# Editing a minibinder against PqqD

The target is coenzyme PQQ synthesis protein D (PqqD) from Ruminococcus.

Target sequence: MKLAVEMAVMELDGEWNAVAVGEDSTKFHGMLRLNETAADIIKLLSEDTDAETINSELAKKYPDSSSDEIARFVSEFIGQLRKASLLTE

Starting binder sequence: SLPYEILPEPSEEMARRILRIIRKALKKGAPKEIIVALLRLLIFVIANAPISEELREKFKKEFFELLDEVKEVFGEDLKKQMEKELEEEKPLN

Modelled complex:
């Protein structure tokens, strides 16, 4: 799975926001407000990947977070991205 | 607050957020390509958000004021380009 549209992620004063860029900007006319973890997931989805790979990468960055907390957050966020048609399989 | 939020459609909230983001991004020295992408999204949102015509004109005024800041960073040509793009933008419906 990967993002259906190319996105730029911007961190400004502890806020992360993502918008569609390039030729794909006409495919998605919305935006995402993100915490740092959700922004990391968006960046990983720029290339084809899976939930197990995303969970593994987040565990490296957030060693104090449990594997169950990471997996639940990833699953819920991926589910929301699918509902918004922002993922391709 | 929620850890993330997806704003899938043009709205008053989206317009206000994009305006704030562009001003912060200009101050932080964001790349021109990012500023242009944000300005184009804002143009689309202003044209298509389900808002009153009075509020739409207010957002257009704020957009033109923002373009004075864009001019100071990237020059007059970009300001003129974005003014033209706003004037040419038509709602999808």
């Amino acid at each position: 799975m990967k993002l259906a549209v190319e996105m730029a992620v911007m961190e400004l004063d502890g806020e992360w926001n993502a918008v569609a860029v390039g030729e794909d900007s006409t495919k998605f006319h919305g935006m995402l407000r993100l915490n740092e973890t959700a922004a990391d997931i968006i960046k990983l989805l720029s290339e084809d990947t899976d939930a197990e790979t995303i969970n593994s990468e987040l565990a490296k960055k957030y060693p104090d977070s449990s594997s169950d907390e990471i997996a639940r957050f990833v699953s819920e966020f991926i589910g929301q991205l699918r509902k918004a048609s922002l993922l391709t399989e | 607050s929620l850890p993330y939020e997806i704003l899938p459609e043009p709205s008053e909230e989206m317009a206000r957020r994009i305006l704030r983001i562009i001003r912060k991004a200009l101050k932080k020295g964001a790349p021109k390509e990012i500023i242009v992408a944000l300005l184009r999204l804002l143009i689309f949102v202003i044209a298509n958000a389900p808002i009153s015509e009075e509020l739409r004109e207010k957002f257009k005024k704020e957009f033109f004021e923002l373009l004075d800041e864009v001019k100071e960073v990237f020059g007059e040509d970009l300001k003129k380009q974005m003014e033209k793009e706003l004037e040419e933008e038509k709602p999808l419906n």

All structures and binding outcomes here are computed predictions, with no measurements behind them.

## 1. L7D+L86F

Binder Leu7 lies against target Met31 and shares a backbone hydrogen bond with it, while binder Leu86 has no steady target contact. How does L7D+L86F affect binding relative to the parent, here the starting design?

Predicted binding is impaired, so the parent stays. Asp7 touches target Phe28 instead of Met31, and Phe86 makes no steady contact. A carboxylate probably suits the nonpolar surface of Met31 poorly.

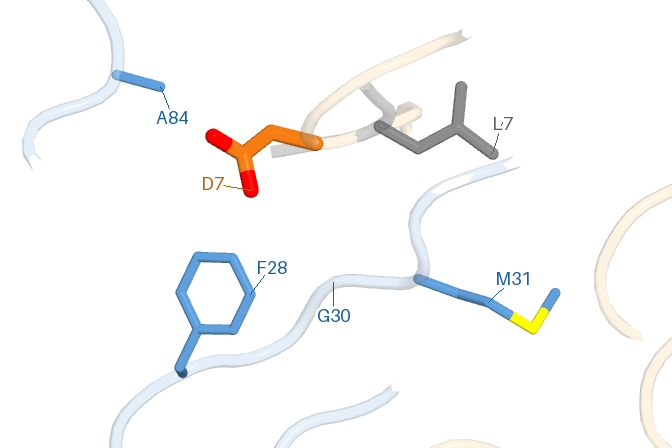
L7D near target Phe28, Gly30, Met31 and Ala84, with the old side chain gray, the new one orange and target residues blue. In every panel, a dashed line is a polar contact in that particular model; the description keeps to bonds found in a majority of the models.

## 2. P3H+I18Y

Binder Pro3 touches target Phe73 and bonds to the backbone of target Asn35; binder Ile18 meets target Met31. Which binds more tightly, P3H+I18Y or the parent?

The parent does, by a wide predicted margin. His3 keeps the backbone bond but leaves Phe73. Tyr18 still meets Met31, yet binder Leu7 loses its backbone bond there, perhaps because the larger ring crowds the site.

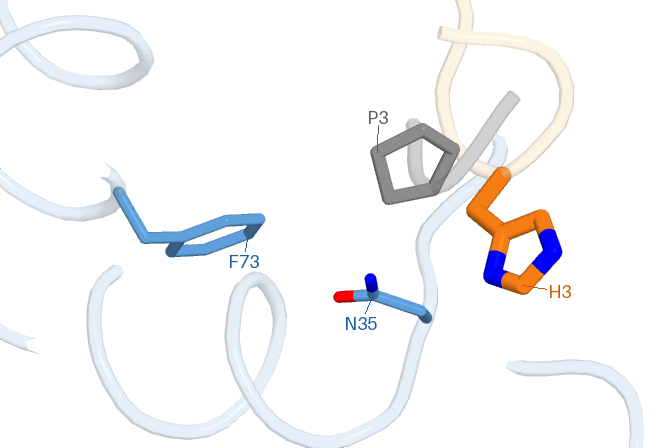
P3H beside target Asn35 and Phe73.

## 3. E5G+F44V

Binder Glu5 lies along target Arg33, forming a backbone hydrogen bond and a salt bridge, and binder Phe44 rests on target His29. What is the expected outcome of E5G+F44V?

Binding is likely impaired relative to the parent. Val44 still reaches His29, but Gly5 keeps only the backbone bond. Losing the charge pair and making the strand more flexible could both contribute.

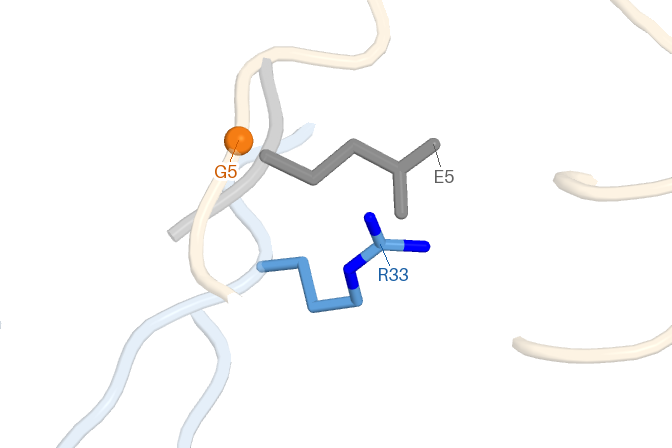
E5G beside target Arg33.

## 4. P10A+I21M

Binder Pro10, in a loop, grazes target His29, and Ile21, in the binder's first helix, touches target Asn17. Is P10A+I21M likely to strengthen binding?

No, it is predicted to weaken it greatly. Met21 adds contacts with target Met10 and Met31, but the binder shifts and its Pro3 leaves target Asn35 and Phe73. Either a looser loop or the longer side chain might cause the move.

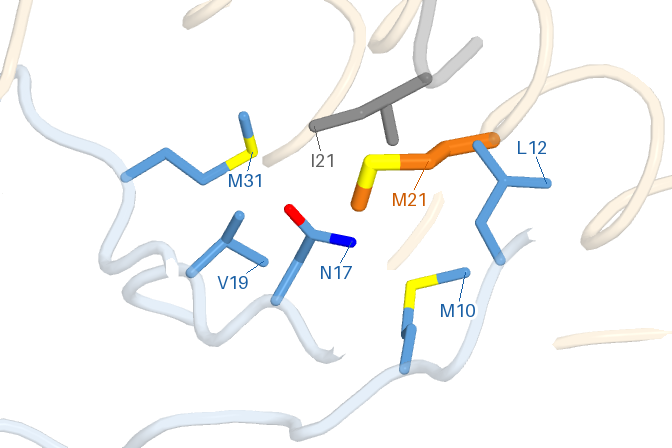
I21M among target Met10, Leu12, Asn17, Val19 and Met31.

## 5. L2Q+P3N

The backbone of binder Leu2 hydrogen-bonds to target Arg33, while binder Pro3 engages target Asn35 and Phe73. What does L2Q+P3N do to binding?

Predicted binding is essentially unchanged, and the parent is kept. Gln2 only brushes Arg33, while Asn3 leaves Phe73, leans on Asn35 and retains the backbone bond. Neither original side chain appears indispensable.

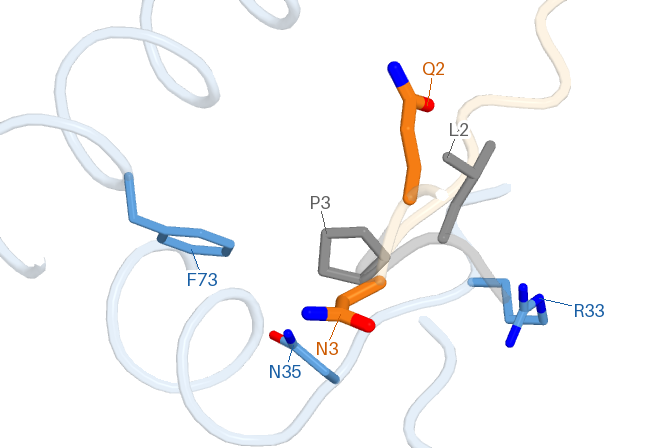
L2Q+P3N with target Arg33, Asn35 and Phe73.

## 6. I21V+L41N

Binder Ile21 meets target Asn17, and Leu41, in the binder's second helix, covers target Val19 and His29. Does I21V+L41N or the parent bind more tightly?

The predictions strongly favor the parent. Val21 adds target Met10, Leu12 and Met31 to its neighbors, but Asn41 only skims the surface that leucine covered. A polar amide replacing hydrophobic packing is a plausible cause, although the edits are not tested separately.

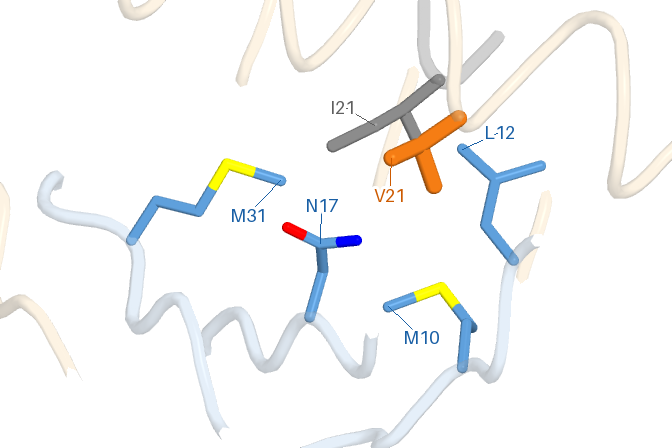
I21V among target Met10, Leu12, Asn17 and Met31.

## 7. I6E+I21V

Binder Ile6 sits against Gln80, Leu81 and Ala84 on a target helix, and binder Ile21 touches target Asn17. How is I6E+I21V expected to fare?

Computed binding is far weaker than the parent's. Glu6 finds no steady partner, Val21 touches target Met31, and binder Tyr4 loses target Ala38 and Phe73. The largely nonpolar helix face probably cannot repay the cost of stripping water from a charge.

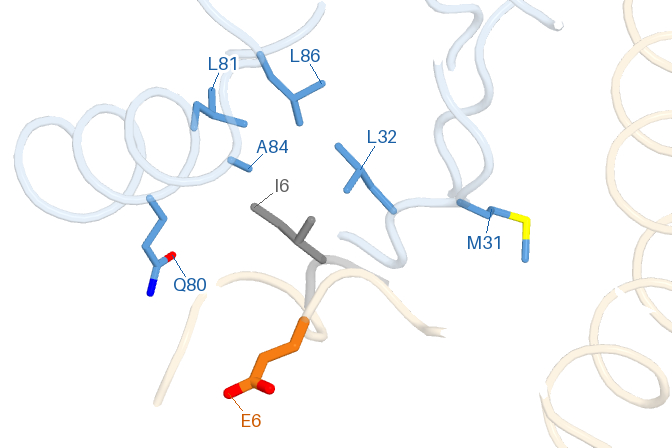
I6E near target Leu32, Gln80, Leu81 and Ala84.

## 8. R20K+A25W

Binder Arg20 forms a salt bridge with target Glu15, and binder Ala25 just reaches target Leu12. Is R20K+A25W likely to strengthen binding?

No, it is predicted to be neutral, and neither edit is kept. Trp25 meets target Met10 and hydrogen-bonds to the backbone of target Glu11. However, the Glu15 bridge disappears, as does that between binder Lys28 and target Asp13. Gains and losses may cancel.

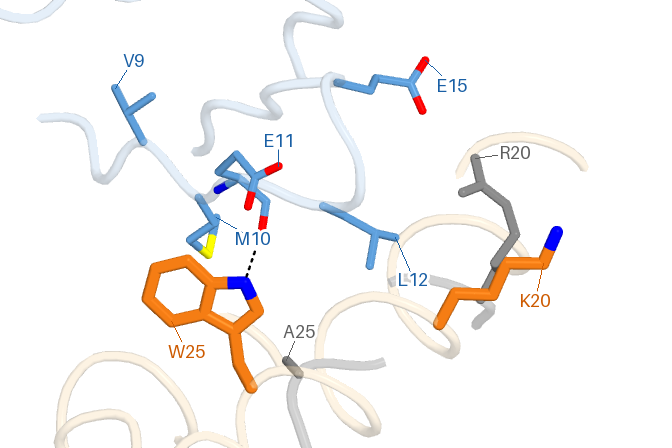
R20K+A25W with target Met10, Glu11, Leu12 and Glu15.

## 9. E5S+L7A

Binder Glu5 and Leu7 engage target Arg33 and Met31, respectively, through both backbone and side chain. What is the binding outcome of E5S+L7A?

Modelled binding is impaired. Ser5 and Ala7 preserve the backbone hydrogen bonds but give up the salt bridge and side-chain packing. This suggests that strand pairing supplies only part of this segment's grip.

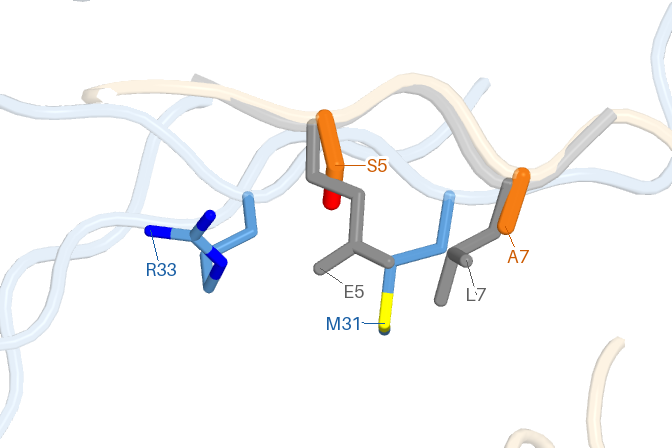
E5S+L7A alongside target Met31 and Arg33.

## 10. Y4Q+F44T

Binder Tyr4 nestles among target Leu34, Ala38, Phe73, Phe77 and Gln80, while binder Phe44 touches target His29. Which binds more tightly, Y4Q+F44T or the parent?

The parent is predicted to bind far more tightly. Gln4 loses Leu34 and Gln80, and binder Pro3 loses its backbone bond to target Asn35. Thr44 retains His29, so the likelier explanation is that flexible, polar glutamine fills an aromatic site poorly.

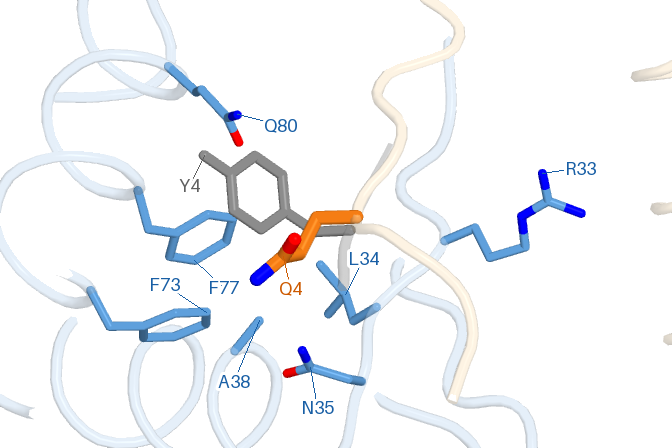
Y4Q among target Leu34, Ala38, Phe73, Phe77 and Gln80.

## 11. R20E+A30I

Binder Arg20 pairs with target Glu15, while Ala30, in a binder loop, has no lasting target contact. What outcome is expected for R20E+A30I?

Binding is predicted to improve, and this variant becomes the parent. Ile30 reaches target Leu12, and binder Ile21 and Ile34 gain target Met10 and Ala8, respectively. Glu20 has no steady partner, so the wider hydrophobic patch is the likelier benefit, though neither edit is isolated.

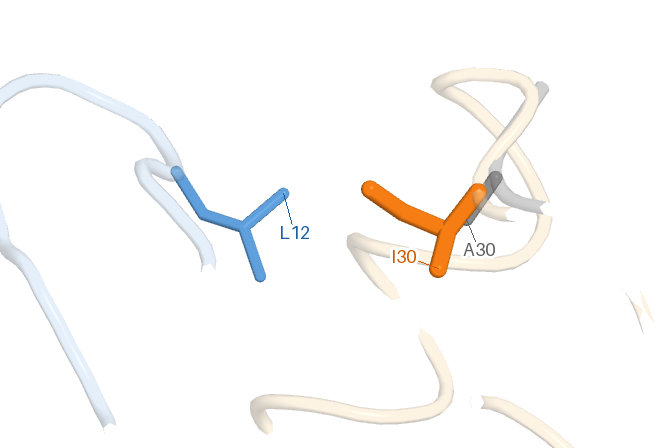
A30I beside target Leu12.

## 12. Y4I+A15V

Binder Tyr4 occupies the site around target Leu34, Phe73 and Phe77; binder Ala15 makes no steady target contact. Is Y4I+A15V likely to strengthen binding?

No, predicted binding falls sharply. Ile4 retains only Phe77, Val15 stays off the target, and binder Pro3 loses target Asn35 and Phe73. Hydrophobicity alone seems insufficient at position 4, where a ring's reach and flat shape probably matter.

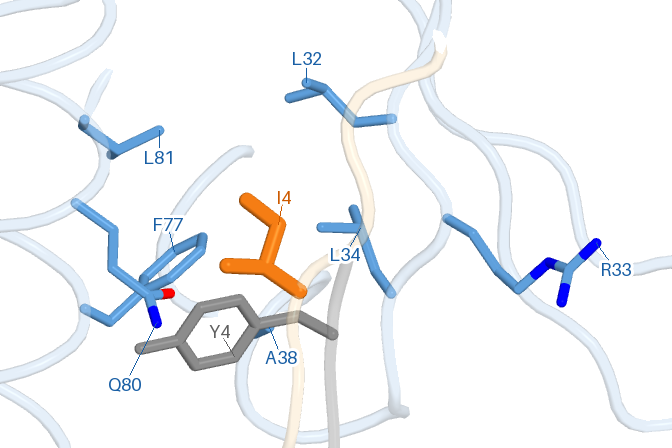
Y4I near target Leu34, Ala38, Phe77 and Gln80.

## 13. P3V+M14P

Binder Pro3 meets target Asn35 and Phe73, and binder Met14 lies over target Gly30 and Met31. How does P3V+M14P affect binding?

Predicted binding is severely impaired. The pose changes, with Pro14 off the target and Val3 against target Leu32, Phe77 and Gln80. Proline lacks methionine's reach and may also distort the binder's first helix.

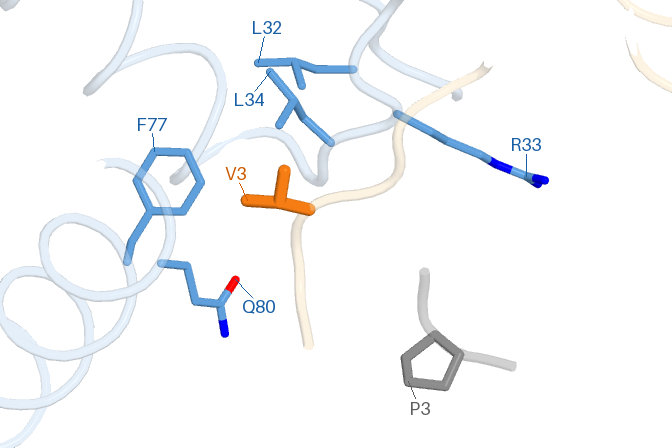
P3V near target Leu32, Phe77 and Gln80, with the old binder laid onto the new pose.

## 14. R17Y+F44H

Binder Arg17 touches target Met31 close to the like charge of target Arg33, and binder Phe44 meets target His29. Is R17Y+F44H or the parent the tighter binder?

The parent is, according to the prediction. Tyr17 hydrogen-bonds to target Glu15 and Asn17, and His44 keeps His29, while losses include the bridge from binder Lys24 to target Asp13. These mixed changes do not clearly explain the result.

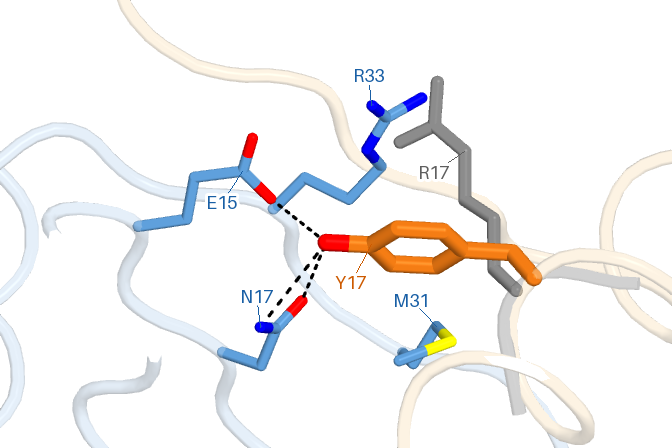
R17Y among target Glu15, Asn17, Met31 and Arg33.

## 15. I18E+L41V

Binder Ile18 rests against target Met31, and binder Leu41 against target Val19 and His29. How should I18E+L41V compare with the parent?

Much weaker binding is expected. Glu18 still touches Met31, while Val41 makes only glancing contact with His29. A charge against methionine and a shortened hydrophobic side chain are both plausible costs.

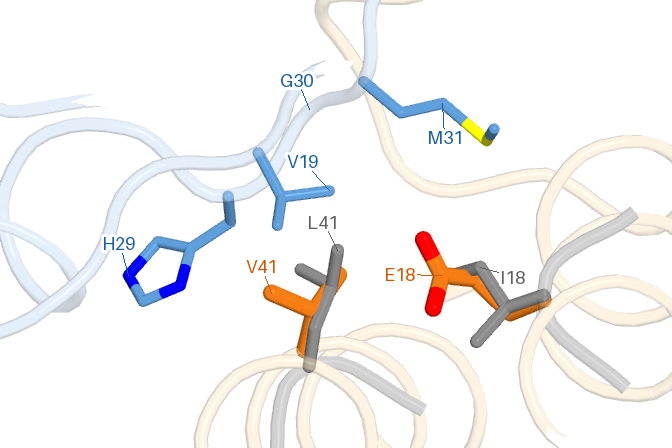
I18E+L41V with target Val19, His29, Gly30 and Met31.

## 16. I34Q+A37L

Binder Ile34 contacts target Ala8 and Met10, while binder Ala37 grazes target Ala20 and Val21. Is I34Q+A37L likely to strengthen binding?

No, the computed effect is about neutral, so the parent stays. Leu37 settles against target Val19 and Val21, but Gln34 loses Ala8, and binder Lys24 leaves target Leu12 and Asp13. The new packing may merely offset those losses.

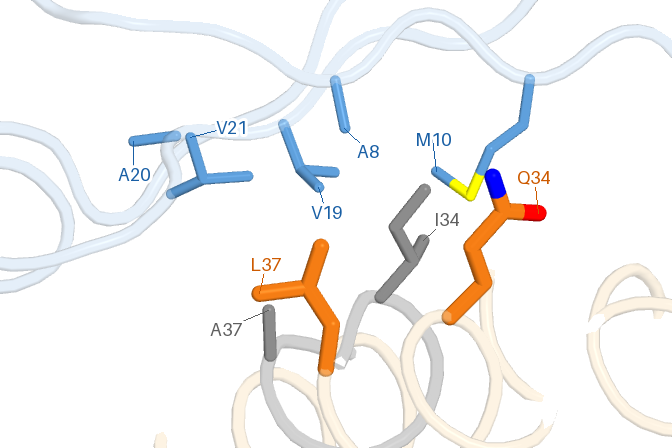
I34Q+A37L with target Ala8, Met10, Val19, Ala20 and Val21.

## 17. P8T+M14F

Binder Pro8 lightly brushes target Phe28, His29 and Gly30, and binder Met14 covers target Gly30 and Met31. What does P8T+M14F do to binding?

Predicted binding improves, making this variant the parent. Thr8 rests on Phe28, Phe14 keeps methionine's partners, and binder Ile21 and Ile30 gain target Met31 and Met10, respectively. A flat ring may fit well over glycine, which has no side chain, but either edit could be responsible.

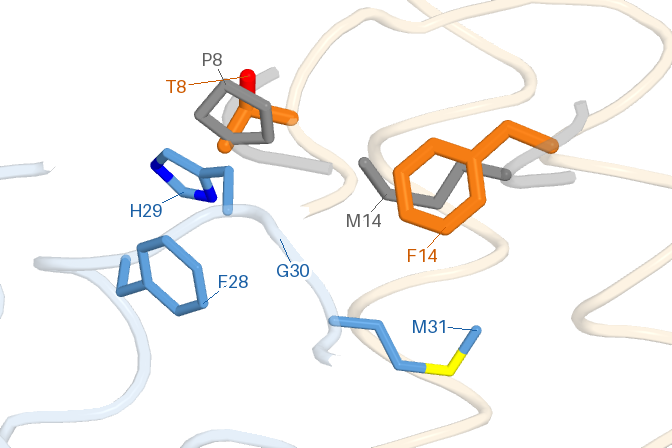
P8T+M14F with target Phe28, His29, Gly30 and Met31.

## 18. E5A+F44Y

Binder Glu5 holds target Arg33 by backbone pairing and a salt bridge, and binder Phe44 touches target His29. Which binds more tightly, E5A+F44Y or the parent?

The parent does, by a large computed margin. Tyr44 stays on His29, but Ala5 leaves Arg33 for target Phe77, and binder Tyr4 loses target Phe73 and Phe77. Glutamate may help position the strand, although the earlier glycine and serine variants keep their backbone bond without it.

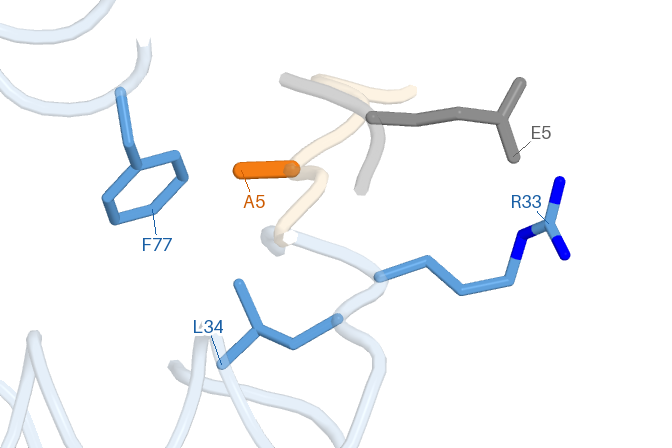
E5A near target Arg33, Leu34 and Phe77.

## 19. E5Y+K24V

Binder Glu5 and Lys24 form salt bridges with target Arg33 and Asp13, respectively, and Lys24 also touches target Leu12. What is the expected outcome of E5Y+K24V?

Predicted binding is weaker than the parent's. Tyr5 keeps the backbone bond and packing with Arg33, and Val24 still meets Leu12, but both bridges are gone. Packing apparently does not make up for the lost charge pairing.

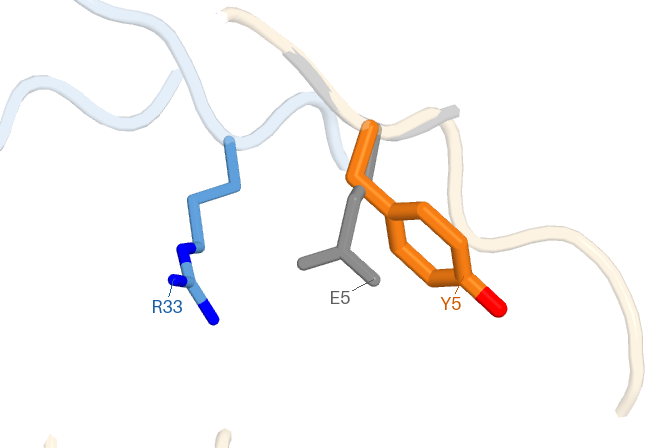
E5Y beside target Arg33.

## What PqqD wants from a binder

The best design carries P8T+M14F+R20E+A30I. It is predicted to bind far better than the start, with a confidently modelled interface.

Final binder sequence: SLPYEILTEPSEEFARRILEIIRKALKKGIPKEIIVALLRLLIFVIANAPISEELREKFKKEFFELLDEVKEVFGEDLKKQMEKELEEEKPLN

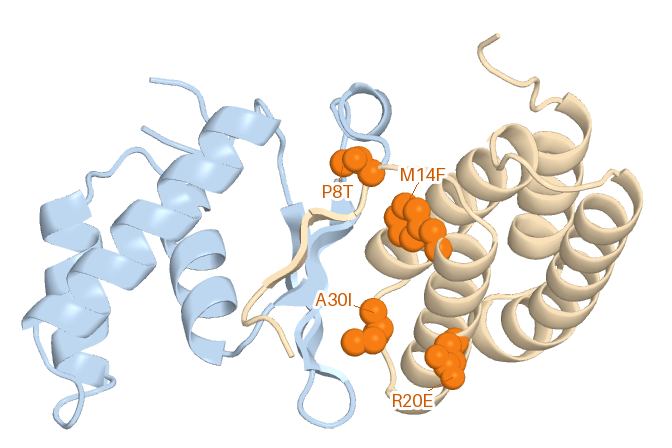
The whole final complex, with the target pale blue, the binder pale orange and side chains that differ from the start as orange spheres.

The predictions favor a binder segment whose backbone pairs with target Met31, Arg33 and Asn35. Along it, they favor aromatic Tyr4 against target Leu34, Phe73 and Phe77, acidic Glu5 beside target Arg33, and hydrophobic Ile6 and Leu7 against target Ala84 and Met31, respectively. Binder positions 2 and 3 tolerate glutamine and asparagine.

From the binder's helices and their connecting loop, the predictions favor nonpolar cover: Phe14 and Ile21 around target Met31, Ile30 on target Met10 and Leu12, and Leu41 and Phe44 at target His29. Binder Thr8 adds contact with target Phe28, and binder Lys24 pairs with target Asp13, whereas the salt bridge to target Glu15 appears dispensable.

The predictions disfavor variants with acidic residues at binder positions 6, 7 or 18, no ring at 4, no negative charge at 5, proline at 14, or a shorter or polar side chain at 41. Because edits come in pairs, each preference is an inference. Overall, the favored designs extend hydrophobic contact while leaving the paired strand in place.